# Reading a nanobody interface with a Reyranella copper-binding protein

The starting design is a 121-residue nanobody that sits against the strands and loops of a copper-binding protein from Reyranella, possibly one domain of it. Every structure and binding verdict here comes from computation, not experiment.

Target sequence: MIQEKAAPTDEPLASGRVVAVDRAASRITLEYRPIPALFLEGGTRIFHVDDPTSLKGLGPGDKVRFEVERDGRSYTIVRLVNSN

Starting nanobody: EVQLVESGGGTVQPGGSLRLSCEVSGTFYGIGVAGWDRQAPGKQRELVATIFSDGSTNYADSVKGRFAISRDKDKNTVYLEMNNLKPEDTAVYYCDVMLINPRGIYDERSWGQGTQVTVSS

A model of the two together, with the target as the first chain:
Amino acid sequence: MIQEKAAPTDEPLASGRVVAVDRAASRITLEYRPIPALFLEGGTRIFHVDDPTSLKGLGPGDKVRFEVERDGRSYTIVRLVNSN
Amino acid sequence: EVQLVESGGGTVQPGGSLRLSCEVSGTFYGIGVAGWDRQAPGKQRELVATIFSDGSTNYADSVKGRFAISRDKDKNTVYLEMNNLKPEDTAVYYCDVMLINPRGIYDERSWGQGTQVTVSS
């Protein structure tokens, strides 16, 4: 539908655990469950984060809910919420 | 080669309890992150509970304090203990596991047909 927008608040957020944070590189390593809408199998992966301020206060072991967008071969976190 | 079987569903009255099991069999090094989702008719599949490789857990707000996910590594089984069940918990429940390969990398998802939970008076 050419006029449809993404439904950011209606989509279920993915579930992850922080393994590592690299705020200077705008990257976070998450162990996470599959994201079927993106055909992304679960596991452990480094994600780029579009807004590195969302990484403030996160560290290994923290639980997060997050939204990912695919841009070609890349996966970028566009929403990240601490869910401890 | 890997089989996943959910079981333990049934019909209970509000306030009742059920324990779901997700038994994983076949050839694999181990189970990494795992969890339970549910889907009621006409609704989107929703996350219920996650257990991570380090044993820590995460829950949907709607079940927090009532449900507990756990696993038994010796039996390769993931459990969901459901207490104080409500009619809105009625759904088919699905287990989802990520398998660890010899390189220590998660590379395979497995899930079954689901198990029905019905909460009715």

Numbering runs sequentially along each chain, without an antibody scheme. Target residues are identified as such; all others are the binder's.

In CDR2, Phe52 lies against target Gly16, Arg17, Glu31 and Lys63, flanked by polar contacts from Thr50, Ser53, Asp54, Ser56 and Asn58. Target Arg33 forms salt bridges with framework Asp37 and CDR3 Asp96. Val33 in CDR1 rests on target Glu31, and Met98 in CDR3 on target Pro34 and Gly42.

Each mutant is built from and compared with the template, the best design so far. Its changes carry forward only if it becomes the template.

## Phe52→Tyr, Ser53→Ala, Tyr106→Arg

Q: What follows when CDR2 gains one hydroxyl and loses another, while CDR3 gains a charge?

A: Computed binding goes down sharply, and no reliable pose emerges. Alanine lacks the hydroxyl that Ser53 offers target Glu31, and tyrosine may crowd Phe52's site. Tyr106 only grazes target Gly42, so it has little contact to lose.

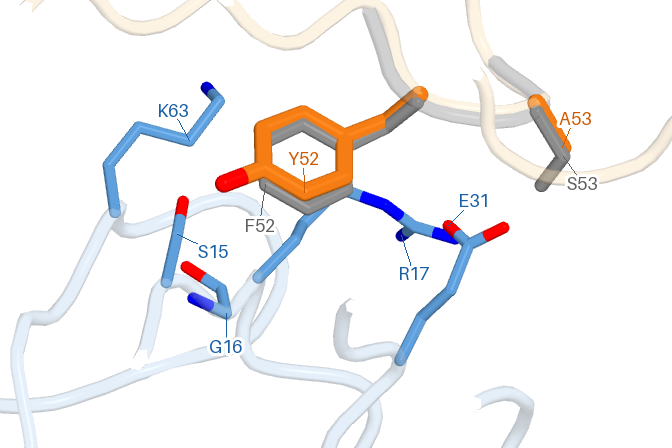
Phe52→Tyr and Ser53→Ala near target Arg17, Glu31 and Lys63, with old side chains gray, new ones orange and target residues blue. These views use one predicted model apiece and draw its polar contacts as dashes; some don't hold up in repeat predictions, and the text doesn't count them.

## Gly35→Glu, Ser53→His, Asn58→Ala

Q: How do an acid in CDR1 and resized side chains in CDR2 fare?

A: The mutant is expected to be a much weaker binder, and its placement is uncertain. Alanine cannot keep Asn58's hydrogen bond to target Ser83, and histidine may be too bulky beside target Glu31. Glu35 could complement nearby target Arg33, but may lack room.

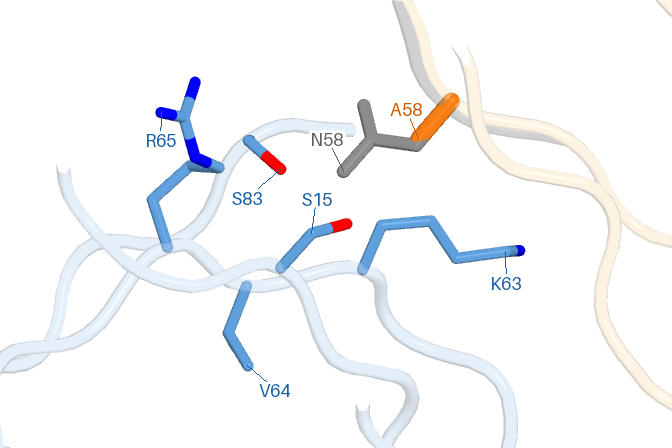
Asn58→Ala near target Lys63, Arg65 and Ser83.

## Gly35→Thr, Thr50→Tyr, Asp54→Ser

Q: What about two larger residues and one less negative charge?

A: These changes are predicted to diminish binding greatly, leaving no dependable pose. Thr50 hydrogen-bonds to target Ser15 and Arg33, an arrangement that a long ring is unlikely to reproduce, and Thr35 adds bulk nearby. Serine also gives up Asp54's salt bridge to target Arg17.

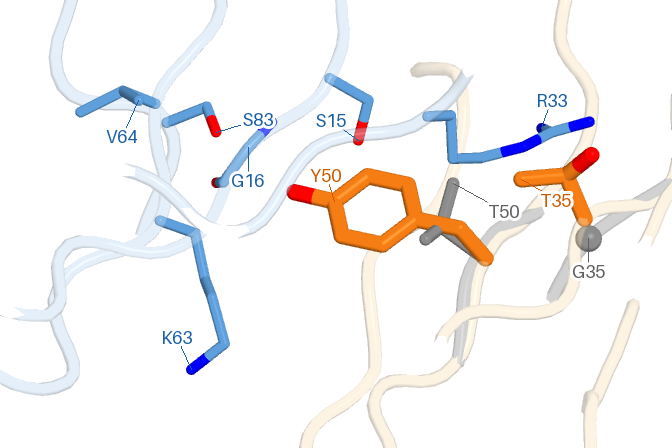
Thr50→Tyr and Gly35→Thr near target Ser15 and Arg33.

## Phe52→Tyr, Ser53→Asn, Asn58→Ser

Q: What do three conservative changes in CDR2 do?

A: They are predicted to be strongly deleterious, and the complex cannot be modelled with confidence. Asn53 and Ser58 remain polar, but their altered lengths may misalign the hydrogen bonds to target Glu31 and Ser83. Tyr52 may also fit poorly.

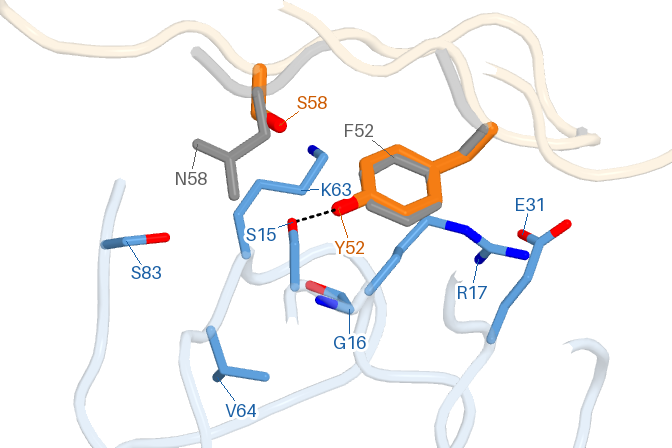
Phe52→Tyr and Asn58→Ser near target Glu31, Lys63 and Ser83.

## Phe52→Leu, Asn58→Phe, Tyr106→Phe

Q: How does a more hydrophobic set compare?

A: It is expected to reduce affinity substantially, with no settled pose. Leucine lacks Phe52's flat face, which probably suits target Gly16, a residue with no side chain covering its backbone. Phe58 cannot supply the side-chain hydrogen bond to target Ser83.

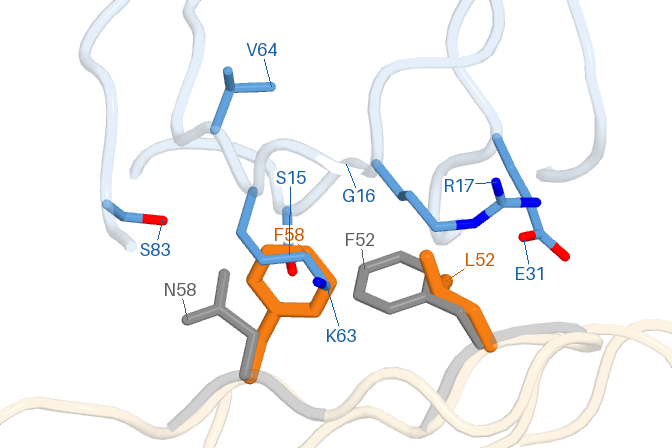
Phe52→Leu and Asn58→Phe near target Gly16, Lys63 and Ser83.

## Phe52→Ile, Asp96→Tyr, Arg109→Asn

Q: What happens with a branched residue in CDR2 and two charges removed from CDR3?

A: Computed binding goes far down, and the docking is unreliable. Tyrosine forfeits Asp96's salt bridge to target Arg33, while isoleucine replaces Phe52's broad packing surface. Arg109 merely brushes target Pro34 and Pro36, making it a less likely cause.

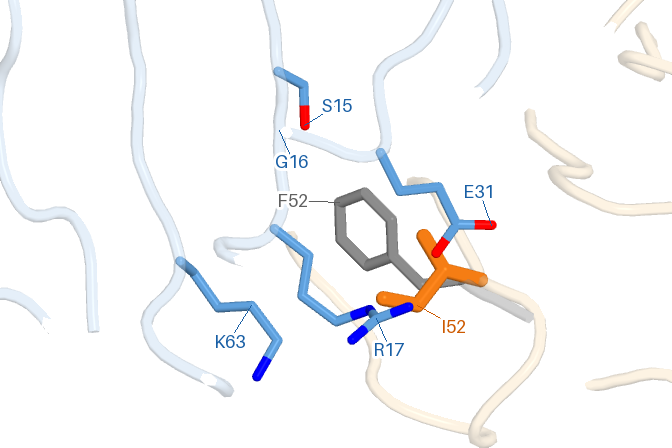
Phe52→Ile near target Gly16, Arg17, Glu31 and Lys63.

## Ser53→Asn, Ser56→Pro, Tyr106→Phe

Q: How does the binder respond when three hydroxyls go?

A: A far weaker binder is expected, with no trustworthy pose. Proline removes the hydroxyl at Ser56, which hydrogen-bonds to target Lys63, and may distort the CDR2 turn. Asn53 may misalign with target Glu31, whereas Phe106 alters only a marginal contact.

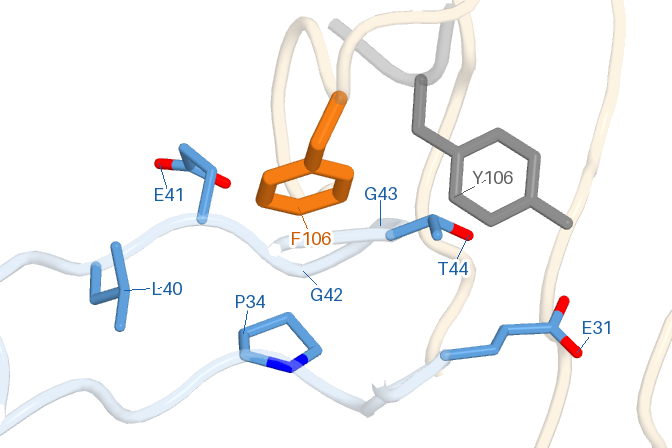
Tyr106→Phe near target Glu41, Gly42 and Gly43.

## Ala34→Ser, Met98→Leu, Arg109→Asp

Q: What comes of two mild changes and a charge reversal outside CDR2?

A: The combination is predicted to be highly deleterious, and no clear pose results. Leucine reshapes Met98's packing on target Pro34 and Gly42, while Ala34 only skims target Arg33. Asp109 might be repelled by target Glu41, but the known contacts do not settle the cause.

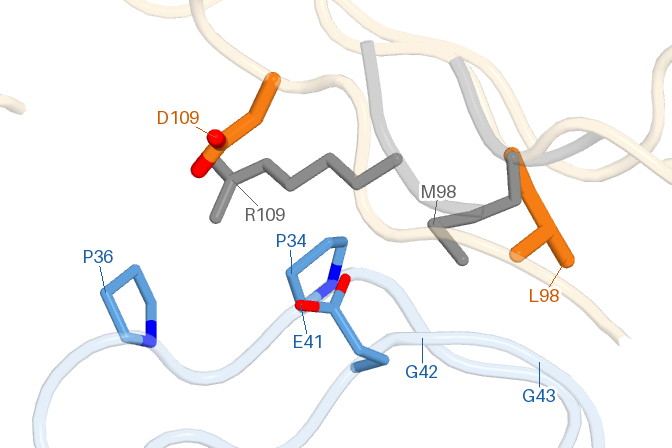
Met98→Leu and Arg109→Asp near target Pro34, Glu41 and Gly42.

## Phe52→Met, Met98→Val, Arg109→Thr

Q: What if a flexible chain enters CDR2 and two CDR3 residues shorten?

A: This is predicted to diminish binding severely, and the binder's position becomes uncertain. Methionine may cover target Gly16 less well than Phe52's rigid ring, and valine may fall short of target Gly42. The effect of Thr109 cannot be separated from theirs.

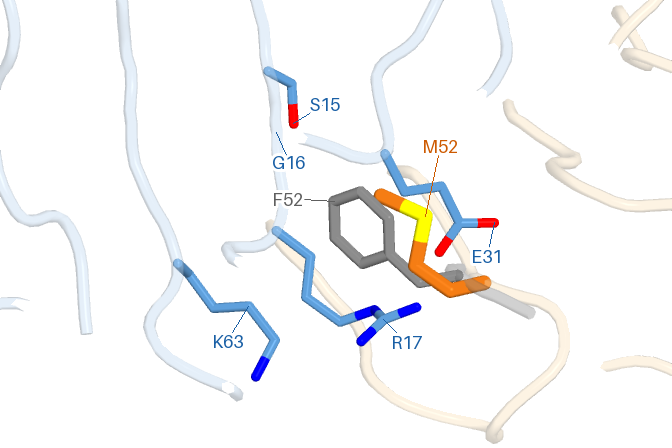
Phe52→Met near target Gly16, Arg17, Glu31 and Lys63.

## Val33→Tyr, Asp54→Asn, Thr57→Ile

Q: What do a ring in CDR1 and an amide and a hydrophobe in CDR2 bring?

A: Computed binding goes down steeply, without a credible pose. Asparagine keeps Asp54's shape but lacks the charge that pairs with target Arg17. Tyrosine may overfill Val33's place against target Glu31. Thr57 has only slight contact with target Lys63.

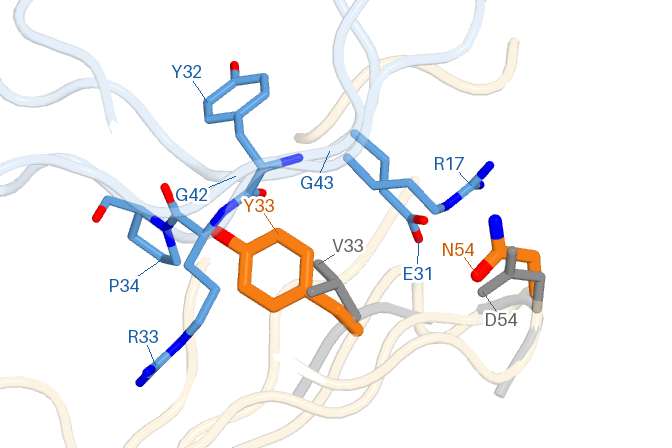
Val33→Tyr and Asp54→Asn near target Arg17, Glu31 and Tyr32.

## Val33→Arg, Gly35→Glu, Ser56→Glu

Q: What is the effect of three new charges?

A: They are expected to reduce affinity greatly, and no convincing complex forms in the model. On paper, each complements a neighbour: Arg33 with target Glu31, Glu35 with target Arg33, and Glu56 with target Lys63. All three replace small residues, however, so they may not fit.

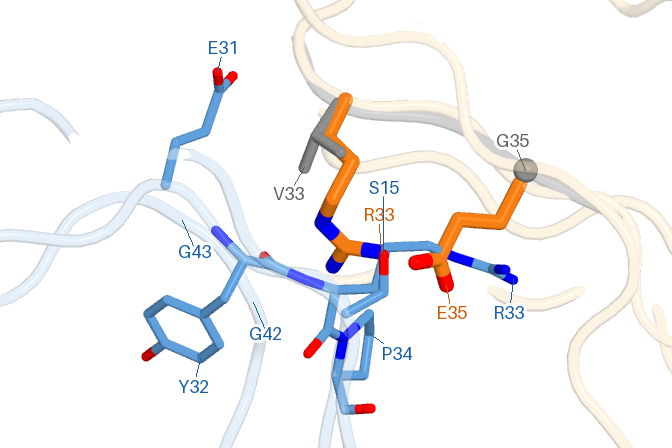
Val33→Arg and Gly35→Glu near target Glu31 and Arg33.

## Thr57→Leu, Asp96→Gly, Arg109→Ile

Q: How do two hydrophobes and a glycine fare?

A: The mutant is expected to be a much weaker binder, and its pose is unresolved. Thr57 and Arg109 make only glancing contacts, so the likeliest cause is the loss of Asp96's salt bridge to target Arg33.

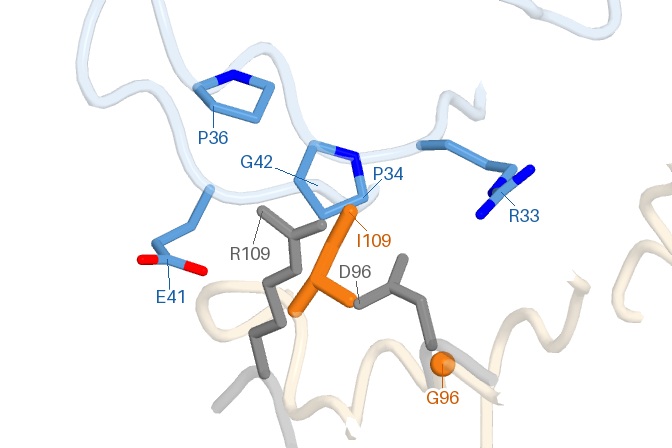
Arg109→Ile and Asp96→Gly near target Arg33, Pro34 and Glu41.

## Gly35→Leu, Thr50→Ile, Arg109→Leu

Q: What does an aliphatic change in each CDR do?

A: Computed binding goes down heavily, leaving the pose in doubt. Isoleucine keeps Thr50's branching but loses the hydroxyl available to target Ser15 and Arg33. Leu35 may crowd that same target arginine.

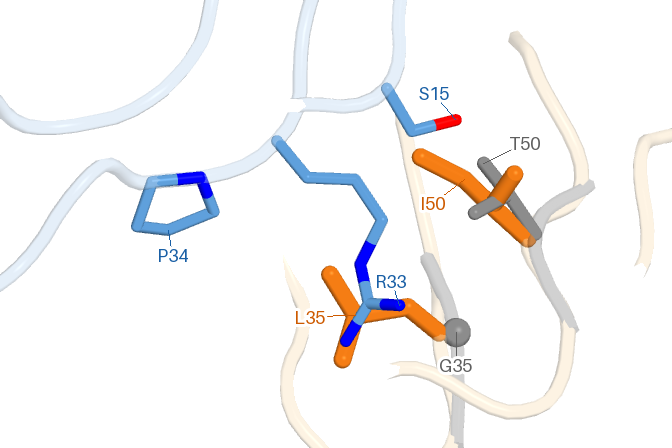
Thr50→Ile and Gly35→Leu near target Ser15, Arg33 and Pro34.

## Ala34→Ser, Tyr106→Lys, Glu108→Arg

Q: What follows from a hydroxyl in CDR1 and two positive charges in CDR3?

A: These changes are predicted to boost binding, and the mutant becomes the template. Glu108 has no stable target contact, whereas Arg108 forms a salt bridge with target Glu41. Lys106 loses the tyrosine's light touch on target Gly42, and Ser34 still only skims target Arg33.

Elsewhere, Val33 gains packing on target Tyr32 and Trp36 a backbone hydrogen bond to target Arg33, while Met98 leaves target Pro34. The new charge pair is a plausible cause, though no mutant isolates it.

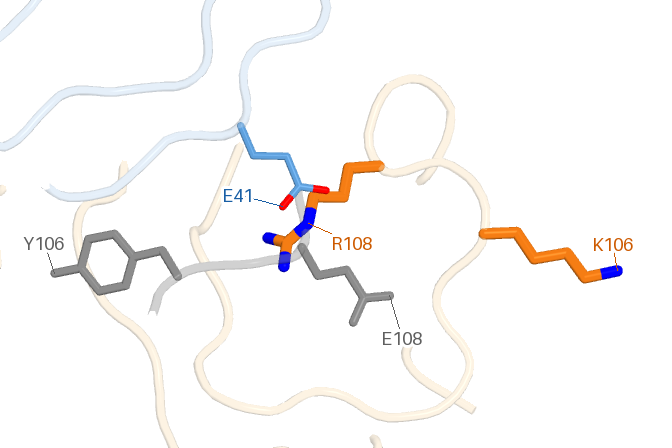
Tyr106→Lys and Glu108→Arg with target Glu41.

## Ser53→Asp, Asp54→Gly, Arg108→Lys

Q: What if CDR2's acid moves one place and CDR3 trades one base for another?

A: The changes are predicted to be severely deleterious, with no well-defined pose. Asp53 faces the like charge of target Glu31, and Gly54 cannot form a salt bridge with target Arg17. Lysine could still pair with target Glu41, so CDR2 seems the likelier cause.

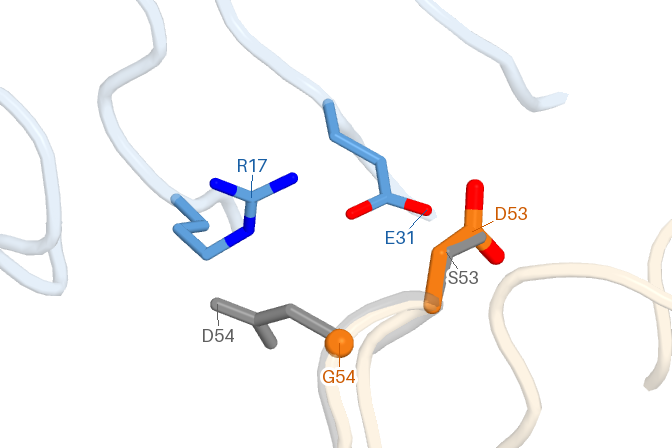
Ser53→Asp and Asp54→Gly near target Arg17 and Glu31.

## Phe52→Met, Ser53→Arg, Arg109→Asp

Q: How do two long chains in CDR2 and an acid in CDR3 compare?

A: They are expected to reduce affinity sharply, and placement is unreliable. Arginine complements target Glu31 in charge, but probably cannot reproduce Ser53's short hydrogen bond. Phe52's ring is also lost, while Arg109 has no steady contact in this template.

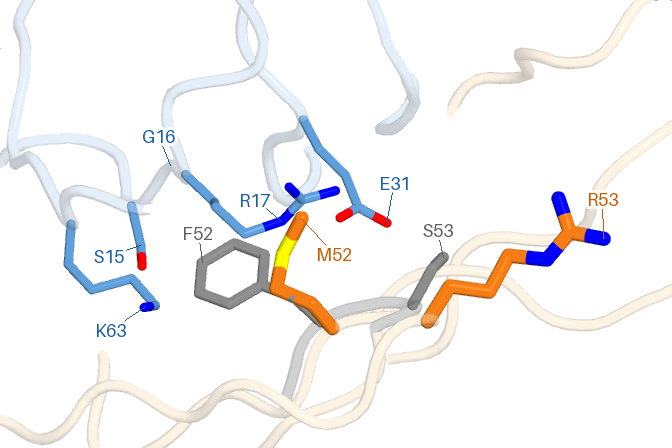
Phe52→Met and Ser53→Arg near target Arg17, Glu31 and Lys63.

## Phe52→Leu, Ser56→Asn, Asp96→Leu

Q: What do two leucines and an amide do?

A: Computed binding goes far down, and no pose is dependable. Asp96 now touches target Pro34 as well as pairing with target Arg33; leucine could keep the packing but not the salt bridge. Leu52 and Asn56 may both disturb contacts with target Lys63.

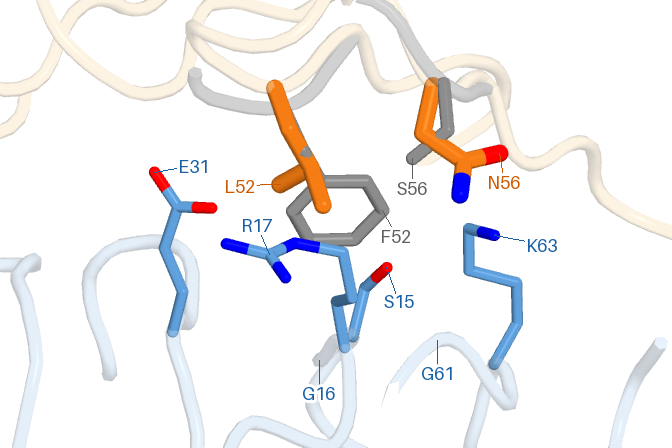
Phe52→Leu and Ser56→Asn near target Gly16, Arg17 and Lys63.

## Gly30→Ser, Met98→Leu, Arg109→Thr

Q: What happens with a serine in CDR1 and two shorter residues in CDR3?

A: The mutant is expected to be a stronger binder and becomes the template. Where Arg109 makes no steady contact, Thr109 packs on target Pro34, hydrogen-bonds to target Glu41 through backbone and side chain, and bonds to the backbone of target Gly42. A short hydroxyl-bearing residue appears to suit this loop.

Leu98 keeps methionine's contact with target Gly42 but loses target Gly43, Trp111 gains target Pro34, and Ser30 makes no lasting contact. Leu98 and Thr109 each also appear in a mutant with far lower predicted binding, so their context matters.

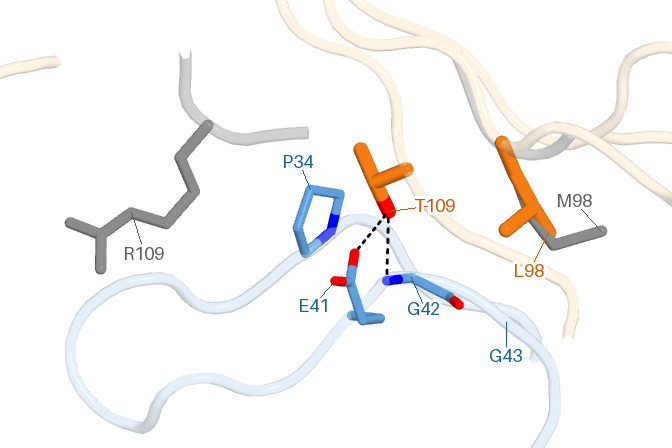
Arg109→Thr and Met98→Leu near target Pro34, Glu41 and Gly42.

## The resulting design

The best design overall carries Gly30→Ser, Ala34→Ser, Met98→Leu, Tyr106→Lys, Glu108→Arg and Arg109→Thr. It is expected to be a far stronger binder than the start, and its interface is confidently modelled. Arg108's salt bridge is no longer among its steady contacts; Thr109 now engages target Glu41.

Final nanobody: EVQLVESGGGTVQPGGSLRLSCEVSGTFYSIGVSGWDRQAPGKQRELVATIFSDGSTNYADSVKGRFAISRDKDKNTVYLEMNNLKPEDTAVYYCDVLLINPRGIKDRTSWGQGTQVTVSS

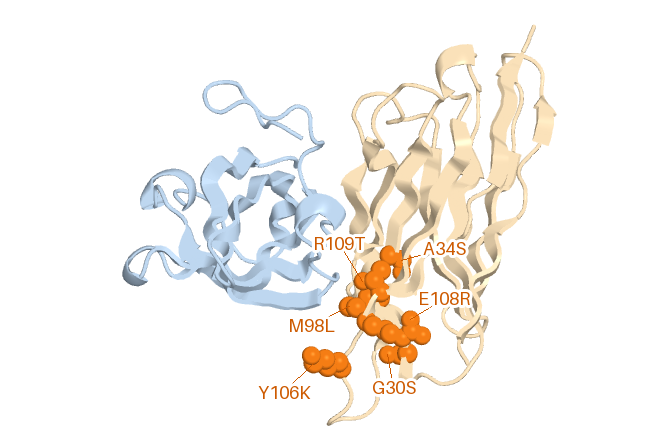
The whole final complex, with the target pale blue, the binder pale orange and side chains that differ from the start as orange spheres.

## What this target wants

The predictions favor keeping CDR2 intact: a flat ring at Phe52 over target Gly16, an acid at Asp54 for target Arg17, and compact polar residues at Thr50, Ser53, Ser56 and Asn58 for target Ser15, Glu31, Lys63 and Ser83. They also favor the acids Asp37 and Asp96 around target Arg33, with Val33 and Gly35 staying small.

Gains appear around the target's Glu41 and Gly42 loop, where a positive residue at binder position 108 and a small hydroxyl at 109 accompany higher computed binding. Leu98 supplies hydrophobic packing there, and framework Leu47 and Trp111 extend it to target Ser15, Arg65, Pro34 and Pro36.

The predictions argue against removing the acids at 54 and 96, replacing Phe52, or forcing long side chains into small sites, even with complementary charge. Because every mutant combines changes, these preferences remain inferences about individual positions.